# Shaping a nanobody interface against a DUF2147 protein

The target, a DUF2147 domain-containing protein from Sphingomonadales: MKIRLFAIAASALVLSAAAPAQPAAGLQGEWRNTKNTVHMKLAPCGKSLCGTVTWAAEQQRADARKGSGRDLIGSVLLRDLQKGSDGTWRGKVFVPDINTSASGTVTQLSGDLIRVSGCTLLGIVCKTQHWHRIK

The starting nanobody (VHH): QVQLQESGGGLVQAGGSLRLSCVASGRTSRIGNAVWFRQAPGKERKFVAAISRTKTAYAESVKGRFTISRDNAKNTVHLQMNSLKPEDTAVYYCHSKFIGDDDYYWGKGTQVTVSS

Modelled complex:
Amino acid sequence: MKIRLFAIAASALVLSAAAPAQPAAGLQGEWRNTKNTVHMKLAPCGKSLCGTVTWAAEQQRADARKGSGRDLIGSVLLRDLQKGSDGTWRGKVFVPDINTSASGTVTQLSGDLIRVSGCTLLGIVCKTQHWHRIK
Amino acid sequence: QVQLQESGGGLVQAGGSLRLSCVASGRTSRIGNAVWFRQAPGKERKFVAAISRTKTAYAESVKGRFTISRDNAKNTVHLQMNSLKPEDTAVYYCHSKFIGDDDYYWGKGTQVTVSS
């Protein structure tokens, strides 16, 4: 007669109240611009999301050095992204080849497609880019 | 392949005028939003003027002297530069997007030199 002993591990589940600033798993991952010249990783940074360049083609790296004096690889293009009540993520966008930051938005259009938008120059000149998931 | 080409730079005396052009080459690619930047030796690129479909903007240092305009029929953006000063000496760059394209592109630049 075999008796199975079940060890019941009592895990103390600490339920914290869900903070509205928790990063959404849907945006995390690696993304490429449409032309596949820049790859960016979206990952948590403190209580928000940040986008950091993981790879870029040499022309884009040269443009960034010319504009800002910094390498594009390792640059934080998106920072302080937080989800608003309308579902749009808002934060700061850095544009290295003109060495400028502006307020910007990230809208997830599908599991594999995001739209990044930002306006500069008193809201007169806006740039919109589409990024496609790699991983 | 669509390319941007600046022209109209050169040497001019202080108080003079130059007109820069930025031409897009390619079949049907129209210039969308466009920006002029300038870069003096050893300095960062600086904003000069911008044009969108409905609006223009200028750096404070050029307001009243420079005018950005668009000729959609010729797929061209212009920068009229009047009352030029030695501090306007720089390479001027066109930085534009095209309709239906997510990316902005740089021209190769045109040298403007203003002698005193």
């Amino acid at each position: 007669m075999k008796i199975r002993l079940f060890a019941i591990a009592a895990s103390a589940l600490v339920l914290s109240a869900a903070a509205p600033a928790q990063p959404a798993a849907g945006l995390q991952g690696e993304w490429r611009n449409t032309k596949n010249t820049v790859h960016m990783k979206l990952a948590p940074c403190g209580k928000s999301l940040c986008g950091t360049v993981t790879w870029a083609a040499e022309q884009q790296r040269a443009d960034a050095r010319k504009g800002s004096g910094r390498d594009l690889i390792g640059s934080v293009l998106l920072r302080d992204l937080q989800k608003g009540s309308d579902g749009t993520w808002r934060g700061k966008v850095f544009v290295p080849d003109i060495n400028t930051s502006a307020s910007g938005t990230v809208t997830q259009l599908s599991g594999d497609l995001i739209r990044v938008s930002g306006c500069t120059l008193l809201g007169i000149v806006c740039k919109t880019q589409h990024w496609h998931r790699i991983k | 392949q669509v390319q941007l080409q600046e022209s109209g730079g050169g040497l001019v005396q202080a108080g003079g005028s130059l007109r820069l052009s930025c031409v897009a080459s390619g079949r049907t690619s129209r210039i969308g939003n466009a920006v002029w930047f300038r870069q003096a030796p050893g300095k960062e690129r600086k904003f000069v003027a911008a044009i969108s479909r409905t609006k223009t903007a200028y750096a404070e240092s050029v307001k009243g002297r420079f005018t950005i305009s668009r000729d959609n029929a010729k797929n061209t953006v212009h920068l009229q530069m009047n009352s030029l000063k030695p501090e306007d000496t720089a390479v001027y760059y066109c930085h534009s997007k095209f309709i239906g394209d997510d990316d902005y592109y740089w021209g190769k630049g045109t040298q403007v030199t203003v002698s005193s």

The site included a target strand running from I124 to H130, hydrophobic at one end and polar at the other. Nearby target loops supplied K35, D97, I98 and L121, and a helical region supplied D63 and K66. The binder's CDR3 lay against K35 and the polar end of the strand, while CDR1 and CDR2 met the hydrophobic end. Its framework also took part, with F37, F47 and W106 touching target I98, L121 and D97, respectively.

All structures and outcomes here came from computation, and none was measured. Each trial made one or more substitutions in the running best, initially the starting nanobody. Numbering is sequential along each chain and follows no antibody scheme.

## CDR3, the target strand and K35

Trial 1 made D102E in CDR3, where the aspartate had rested against target Q129 and hydrogen-bonded to H130. In comparison to the running best, the binder carrying D102E showed a large gain in predicted affinity. The glutamate kept those contacts and added a hydrogen bond to the backbone of target H130. Since the charge was unchanged, the likely advantage was reach: an extra methylene can bring a carboxylate to a partner that aspartate falls short of. D102E was carried forward.

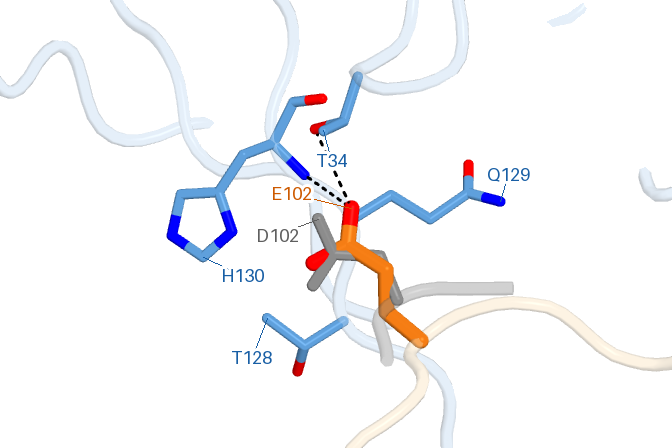
D102E beside target T34, T128, Q129 and H130, with the old side chain in gray, the new one in orange and target residues in blue. In every panel, a dashed line is a polar contact in that particular model; the discussion ignores those that don't recur across predictions.

Trial 2 tested H95R/E102N. Binder H95 had only grazed target D97 and I98, while E102 held Q129 and H130. The result was a far worse predicted binder. R95 formed a salt bridge with target D97 and leaned on I98, but N102 exchanged the glutamate's contacts for a hydrogen bond to the T128 backbone. The shorter, neutral amide may have cost more than the salt bridge returned, although the bulky arginine could also have been at fault.

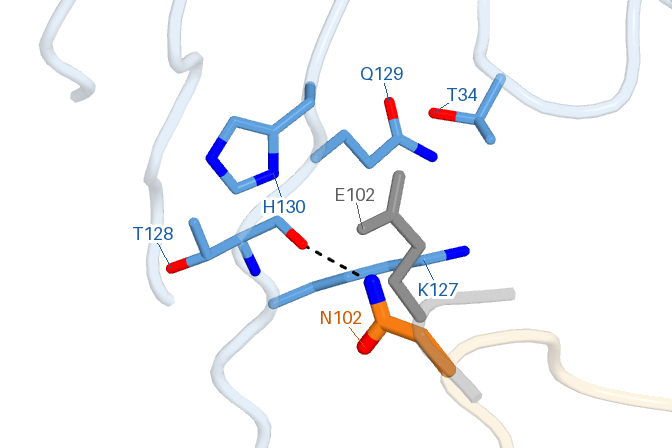
E102N with target T34 and K127 through H130.

Trial 3 combined E102I/Y105L, replacing the glutamate at target H130 and a tyrosine that hydrogen-bonded to target K35. Against the target, this variant was predicted to perform far worse than the running best. It could not be placed reliably, so its contacts were unknown. Neither new side chain can form hydrogen bonds, which suggested a poor match to these polar partners.

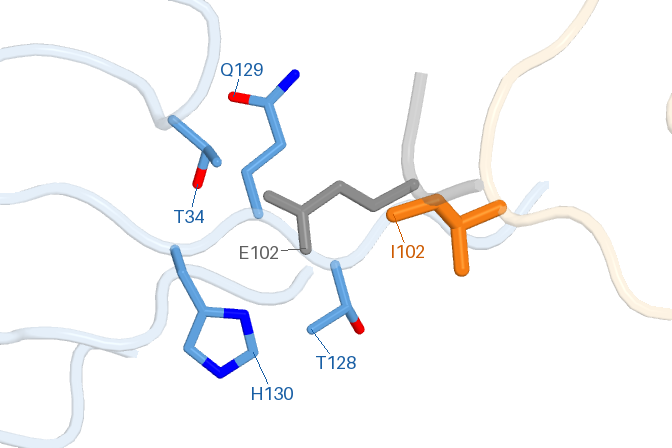
E102I with target T34, T128, Q129 and H130.

Trial 4 introduced D103Q/Y104M. Binder D103 had formed a salt bridge with target K35, and Y104 had lain against V125 and K127 while hydrogen-bonding to the C126 backbone. Compared with the running best, the variant showed a large loss of predicted affinity. Q103 still touched K35 and M104 still touched V125 and K127, but the salt bridge and hydrogen bond were gone. Covering the same surface was apparently not enough without the polar interactions.

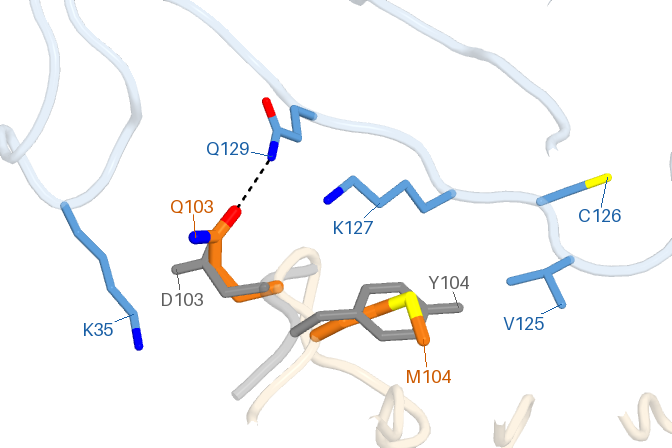
D103Q/Y104M with target K35, V125, C126, K127 and Q129.

Trial 5 spanned CDR1 and CDR3 with N33Y/E102G. Binder N33 had brushed target I124, V125 and C126, along the strand from where E102 met H130. The prediction was a much worse binder. Y33 settled against V125, and CDR2 gained contacts with I124 and L122, but G102 had no stable partner. Binder D101 and Y105 also lost their bonds to K35, and Y104 left V125. Glycine may have loosened all of CDR3, though its effect could not be separated from the tyrosine's.

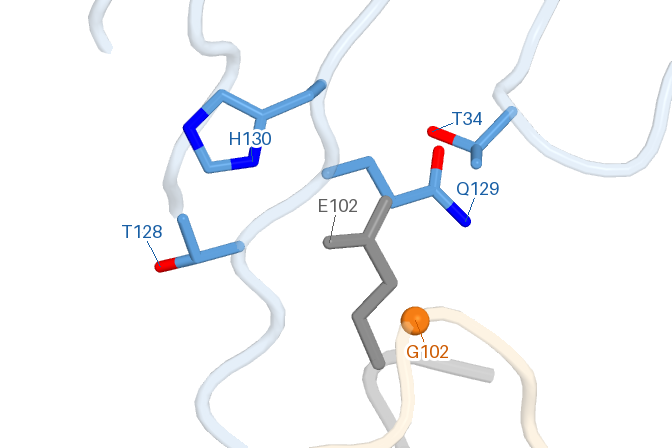
E102G with target T34, T128, Q129 and H130.

Trial 6 made D103S/Y104G, changing the aspartate paired with target K35 and the ring lying across V125 and K127. The variant performed far worse than the running best in the prediction, and no dependable bound arrangement emerged. Removing a charge and a broad aromatic surface together probably left too little to seat the loop.

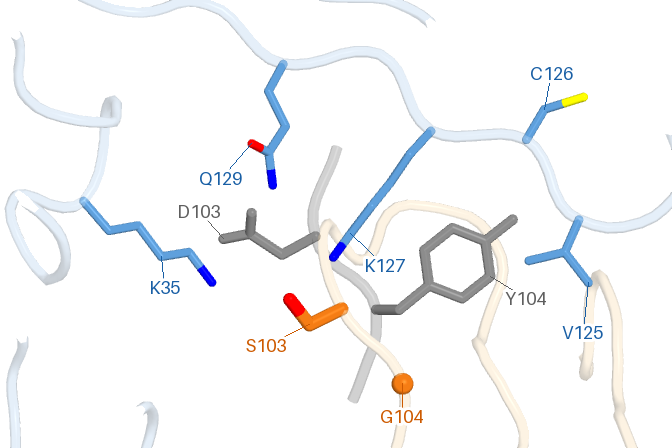
D103S/Y104G with target K35, V125, C126, K127 and Q129.

Trial 7 tested T56V/D101Q. In CDR2, T56 had made only faint contact with target I124, whereas D101 had formed a salt bridge with K35. Relative to the running best, the binder carrying both showed a loss of predicted affinity. V56 remained marginal, Q101 hardly reached K35, and the unchanged D103 lost its own salt bridge to that lysine. Weaker charge pairing seemed the likelier cause, although neither substitution was tested alone.

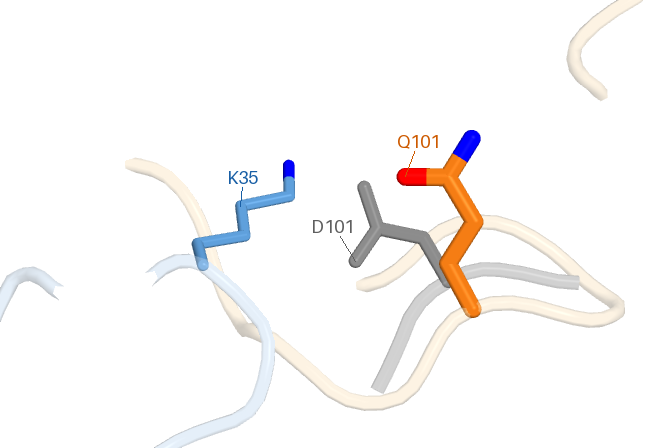
D101Q with target K35.

Trial 8 introduced A57P/D103N. Binder A57 had touched target I124, and D103 had paired with K35. The computed outcome was a worse binder. Both new residues stayed against their partners, but the salt bridge at 103 disappeared. Asparagine is close to aspartate in size and lacks its charge, so this again pointed to charge pairing, with backbone strain from the proline as another possibility.

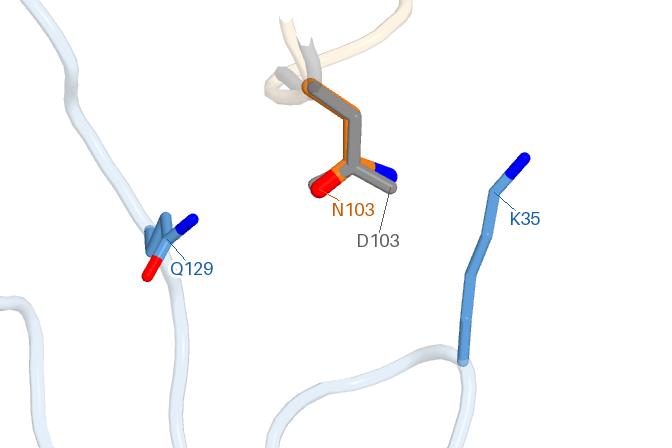
D103N with target K35 and Q129.

Trial 9 made Y104Q alone, replacing the tyrosine that spanned target V125, the C126 backbone and K127. Against the target, the variant was predicted to perform worse than the running best. Q104 retained only the K127 contact. Glutamine can form hydrogen bonds, but it apparently could not reproduce the tyrosine's combination of a broad surface and a well-placed polar interaction.

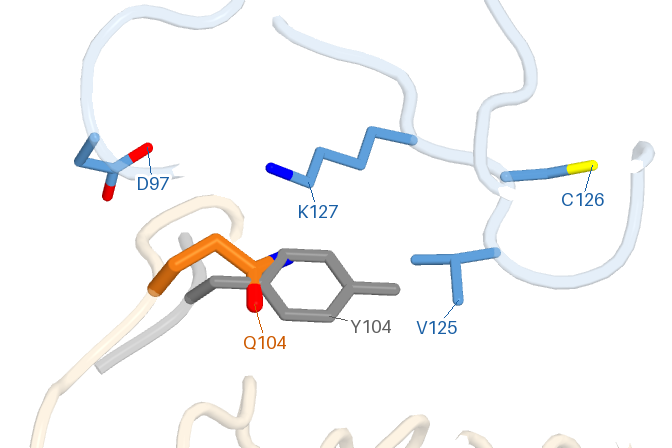
Y104Q with target D97, V125, C126 and K127.

Trial 10 used E102K to reverse the charge of the residue facing target Q129 and H130. In comparison to the running best, this binder showed a large drop in modelled affinity, and its position on the target was uncertain. Lysine's side chain donates hydrogen bonds where glutamate's accepts them, so it was probably unable to engage H130 in the same way. A positive charge may also have suited the loop's approach to K35 poorly.

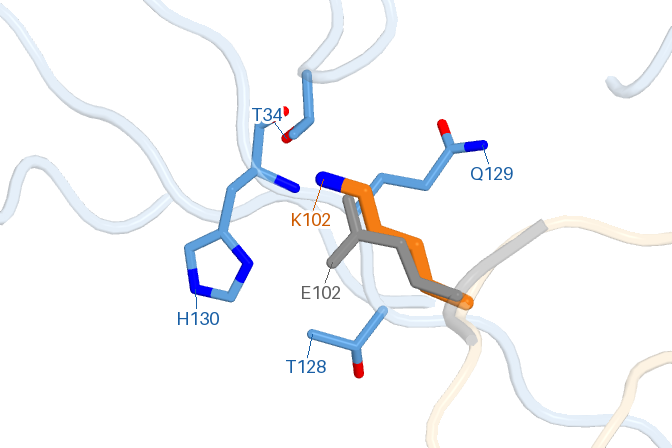
E102K, with the variant laid onto the earlier design's pose, beside target T34, T128, Q129 and H130.

Trial 11 tested Y105R at the tyrosine that hydrogen-bonded to target K35. It gave a far worse predicted binder. R105 put a positive charge near that lysine, and binder D103 no longer nestled against it. Elsewhere, binder H95 gained contacts with target D97 and I98, and binder R45 was no longer close to the like charge of target K66. Repulsion at K35 and the lost hydrogen bond probably outweighed those changes.

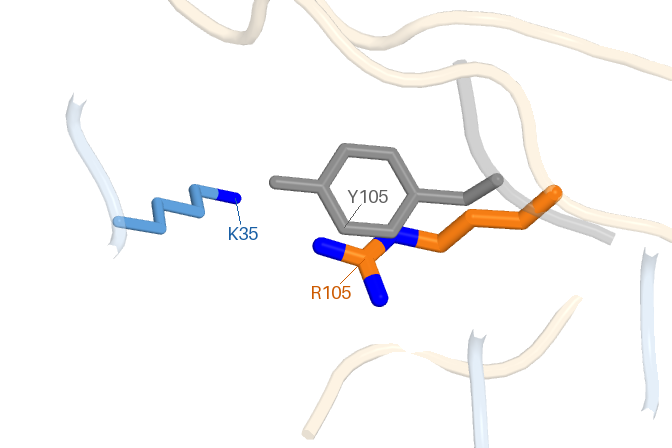
Y105R with target K35.

Trial 12 made E102F, putting a ring where the glutamate met target Q129 and H130. The variant was computed to perform far worse than the running best, and it yielded no trustworthy placement. Phenylalanine offers bulk but no polar group for H130. Taken together, the variants at 102 suggested that this position needed both a carboxylate and the length to deliver it.

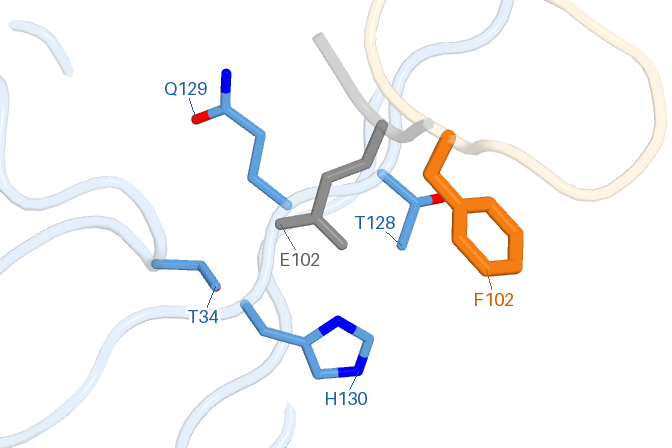
E102F with target T34, T128, Q129 and H130.

## CDR2 and the surface around I124

Trial 13 introduced A50P/S52N in CDR2. Binder A50 had skimmed target I124 and V125, and S52 had only just reached I124. Compared with the running best, the binder carrying A50P/S52N showed a gain in predicted affinity. P50 fitted against target L121 and I124, while N52 touched I124 and hydrogen-bonded to its backbone. Binder A57 drew back from I124. The proline ring plausibly filled space beside the hydrophobic patch, and the longer amide could reach the backbone, but the gain could not be assigned to either alone. Both were carried forward with D102E.

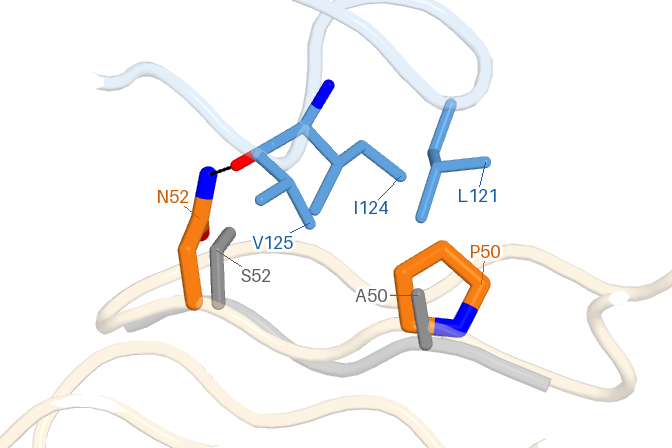
A50P/S52N with target L121, I124 and V125.

Trial 14 made A57L at an alanine that now only brushed target L122 and I124. The prediction was essentially no change in binding. L57 made fuller contact with both, and a backbone hydrogen bond appeared between binder R45 and target K66. The contacts did not explain why these additions brought no benefit, and A57 was retained.

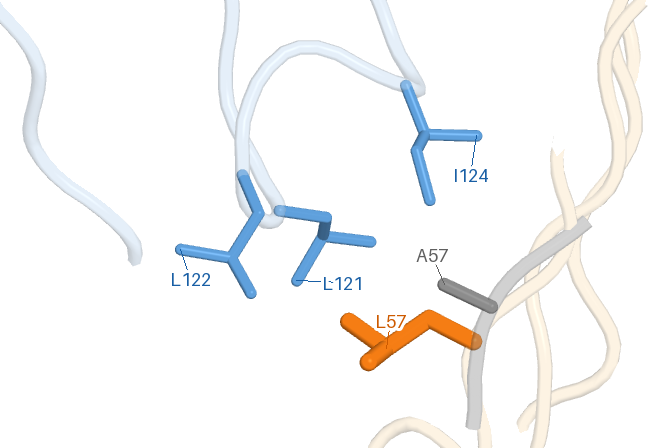
A57L with target L121, L122 and I124.

## CDR1 and CDR2 beside the hydrophobic patch

Trial 15 tested G32A at a CDR1 glycine with no lasting target contact. Against the target, the variant was predicted to perform on par with the running best. A32 found no partner either, so the added methyl group seemed to be tolerated without contributing. The substitution was not kept.

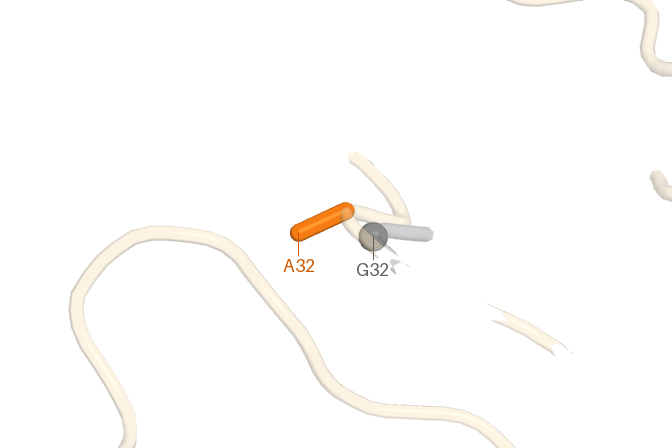
G32A, with no target residue near enough to be drawn.

Trial 16 made K55P in CDR2, where the lysine had lain against target I124. Relative to the running best, the variant showed about the same predicted affinity. P55 had no stable target contact, binder V35 and P50 left L121, and N52 lost its hydrogen bond to the I124 backbone. In exchange, binder N33 bonded to that backbone, F47 reached I124, and Q39 bonded to the backbone of target K66. The gains and losses may have roughly cancelled, and K55 stayed.

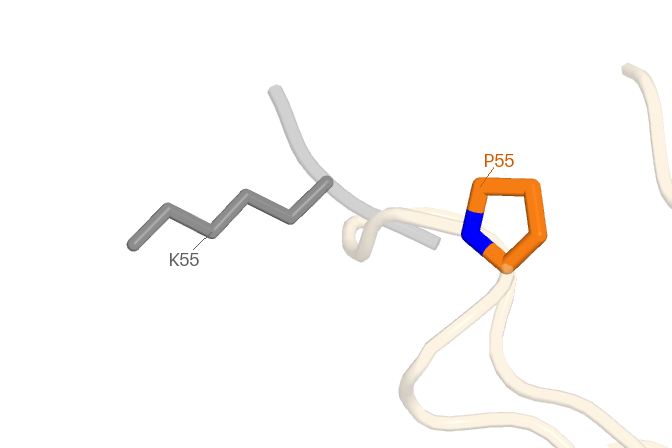
K55P, with the old binder laid onto the new pose and no target residue near enough to be drawn.

Trial 17 introduced N33T in CDR1, where the asparagine had lightly touched target I124, V125 and C126. The result was a better predicted binder. T33 sat against V125, and CDR3 engaged the strand more fully: E102 pressed against H130, D103 hydrogen-bonded to Q129, and Y104 rested on C126. The small, branched threonine probably suited the valine and may have helped CDR3 settle. Tyrosine had also reached V125 in trial 5, but the accompanying E102G prevented a fair comparison. N33T was carried forward.

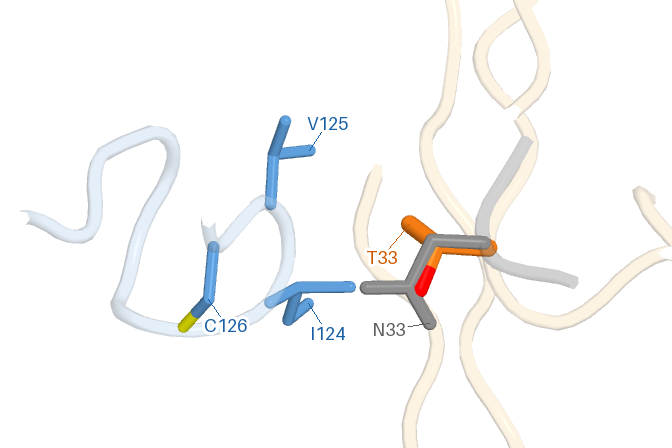
N33T with target I124, V125 and C126.

## The whole interface

The best design overall carried N33T/A50P/S52N/D102E. It was predicted to bind far better than the starting nanobody, and its interface was modelled with confidence.

Its sequence: QVQLQESGGGLVQAGGSLRLSCVASGRTSRIGTAVWFRQAPGKERKFVAPINRTKTAYAESVKGRFTISRDNAKNTVHLQMNSLKPEDTAVYYCHSKFIGDEDYYWGKGTQVTVSS

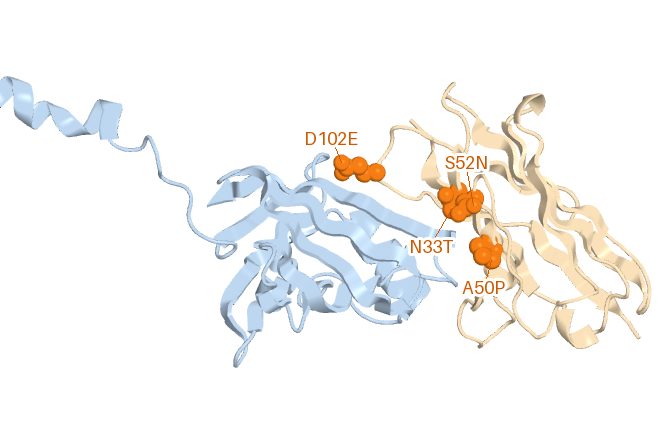
The whole final complex, with the target in pale blue, the binder in pale orange and the side chains that differ from the start as orange spheres.

On this target, the predictions favored an acidic CDR3 followed by tyrosines. The clearest preference was for glutamate at binder position 102, reaching target H130 and its backbone. They also favored keeping D101 and D103 beside target K35, although the evidence there came from paired substitutions. Tyrosine was preferred at 104, across target V125 to K127, and at 105, hydrogen-bonded to K35.

At the patch formed by target L121, I124 and V125, the predictions favored compact, close-fitting side chains: threonine at binder position 33, and proline at 50 together with asparagine at 52. Binder V35 and F47 also covered this patch, while F37 met target I98 and W106 met D63, D97 and I98, but those positions were never varied. The substitutions tried alone at 32, 55 and 57 made little predicted difference.

The predictions argued against shortening E102, reversing its charge or making it hydrophobic. They also disfavored neutralizing the acids around target K35, placing a positive side chain next to that lysine, and removing the ring at 104. Extra contacts elsewhere did not rescue the variants that gave up these CDR3 interactions, so the favored design kept them intact and added close packing at the hydrophobic patch.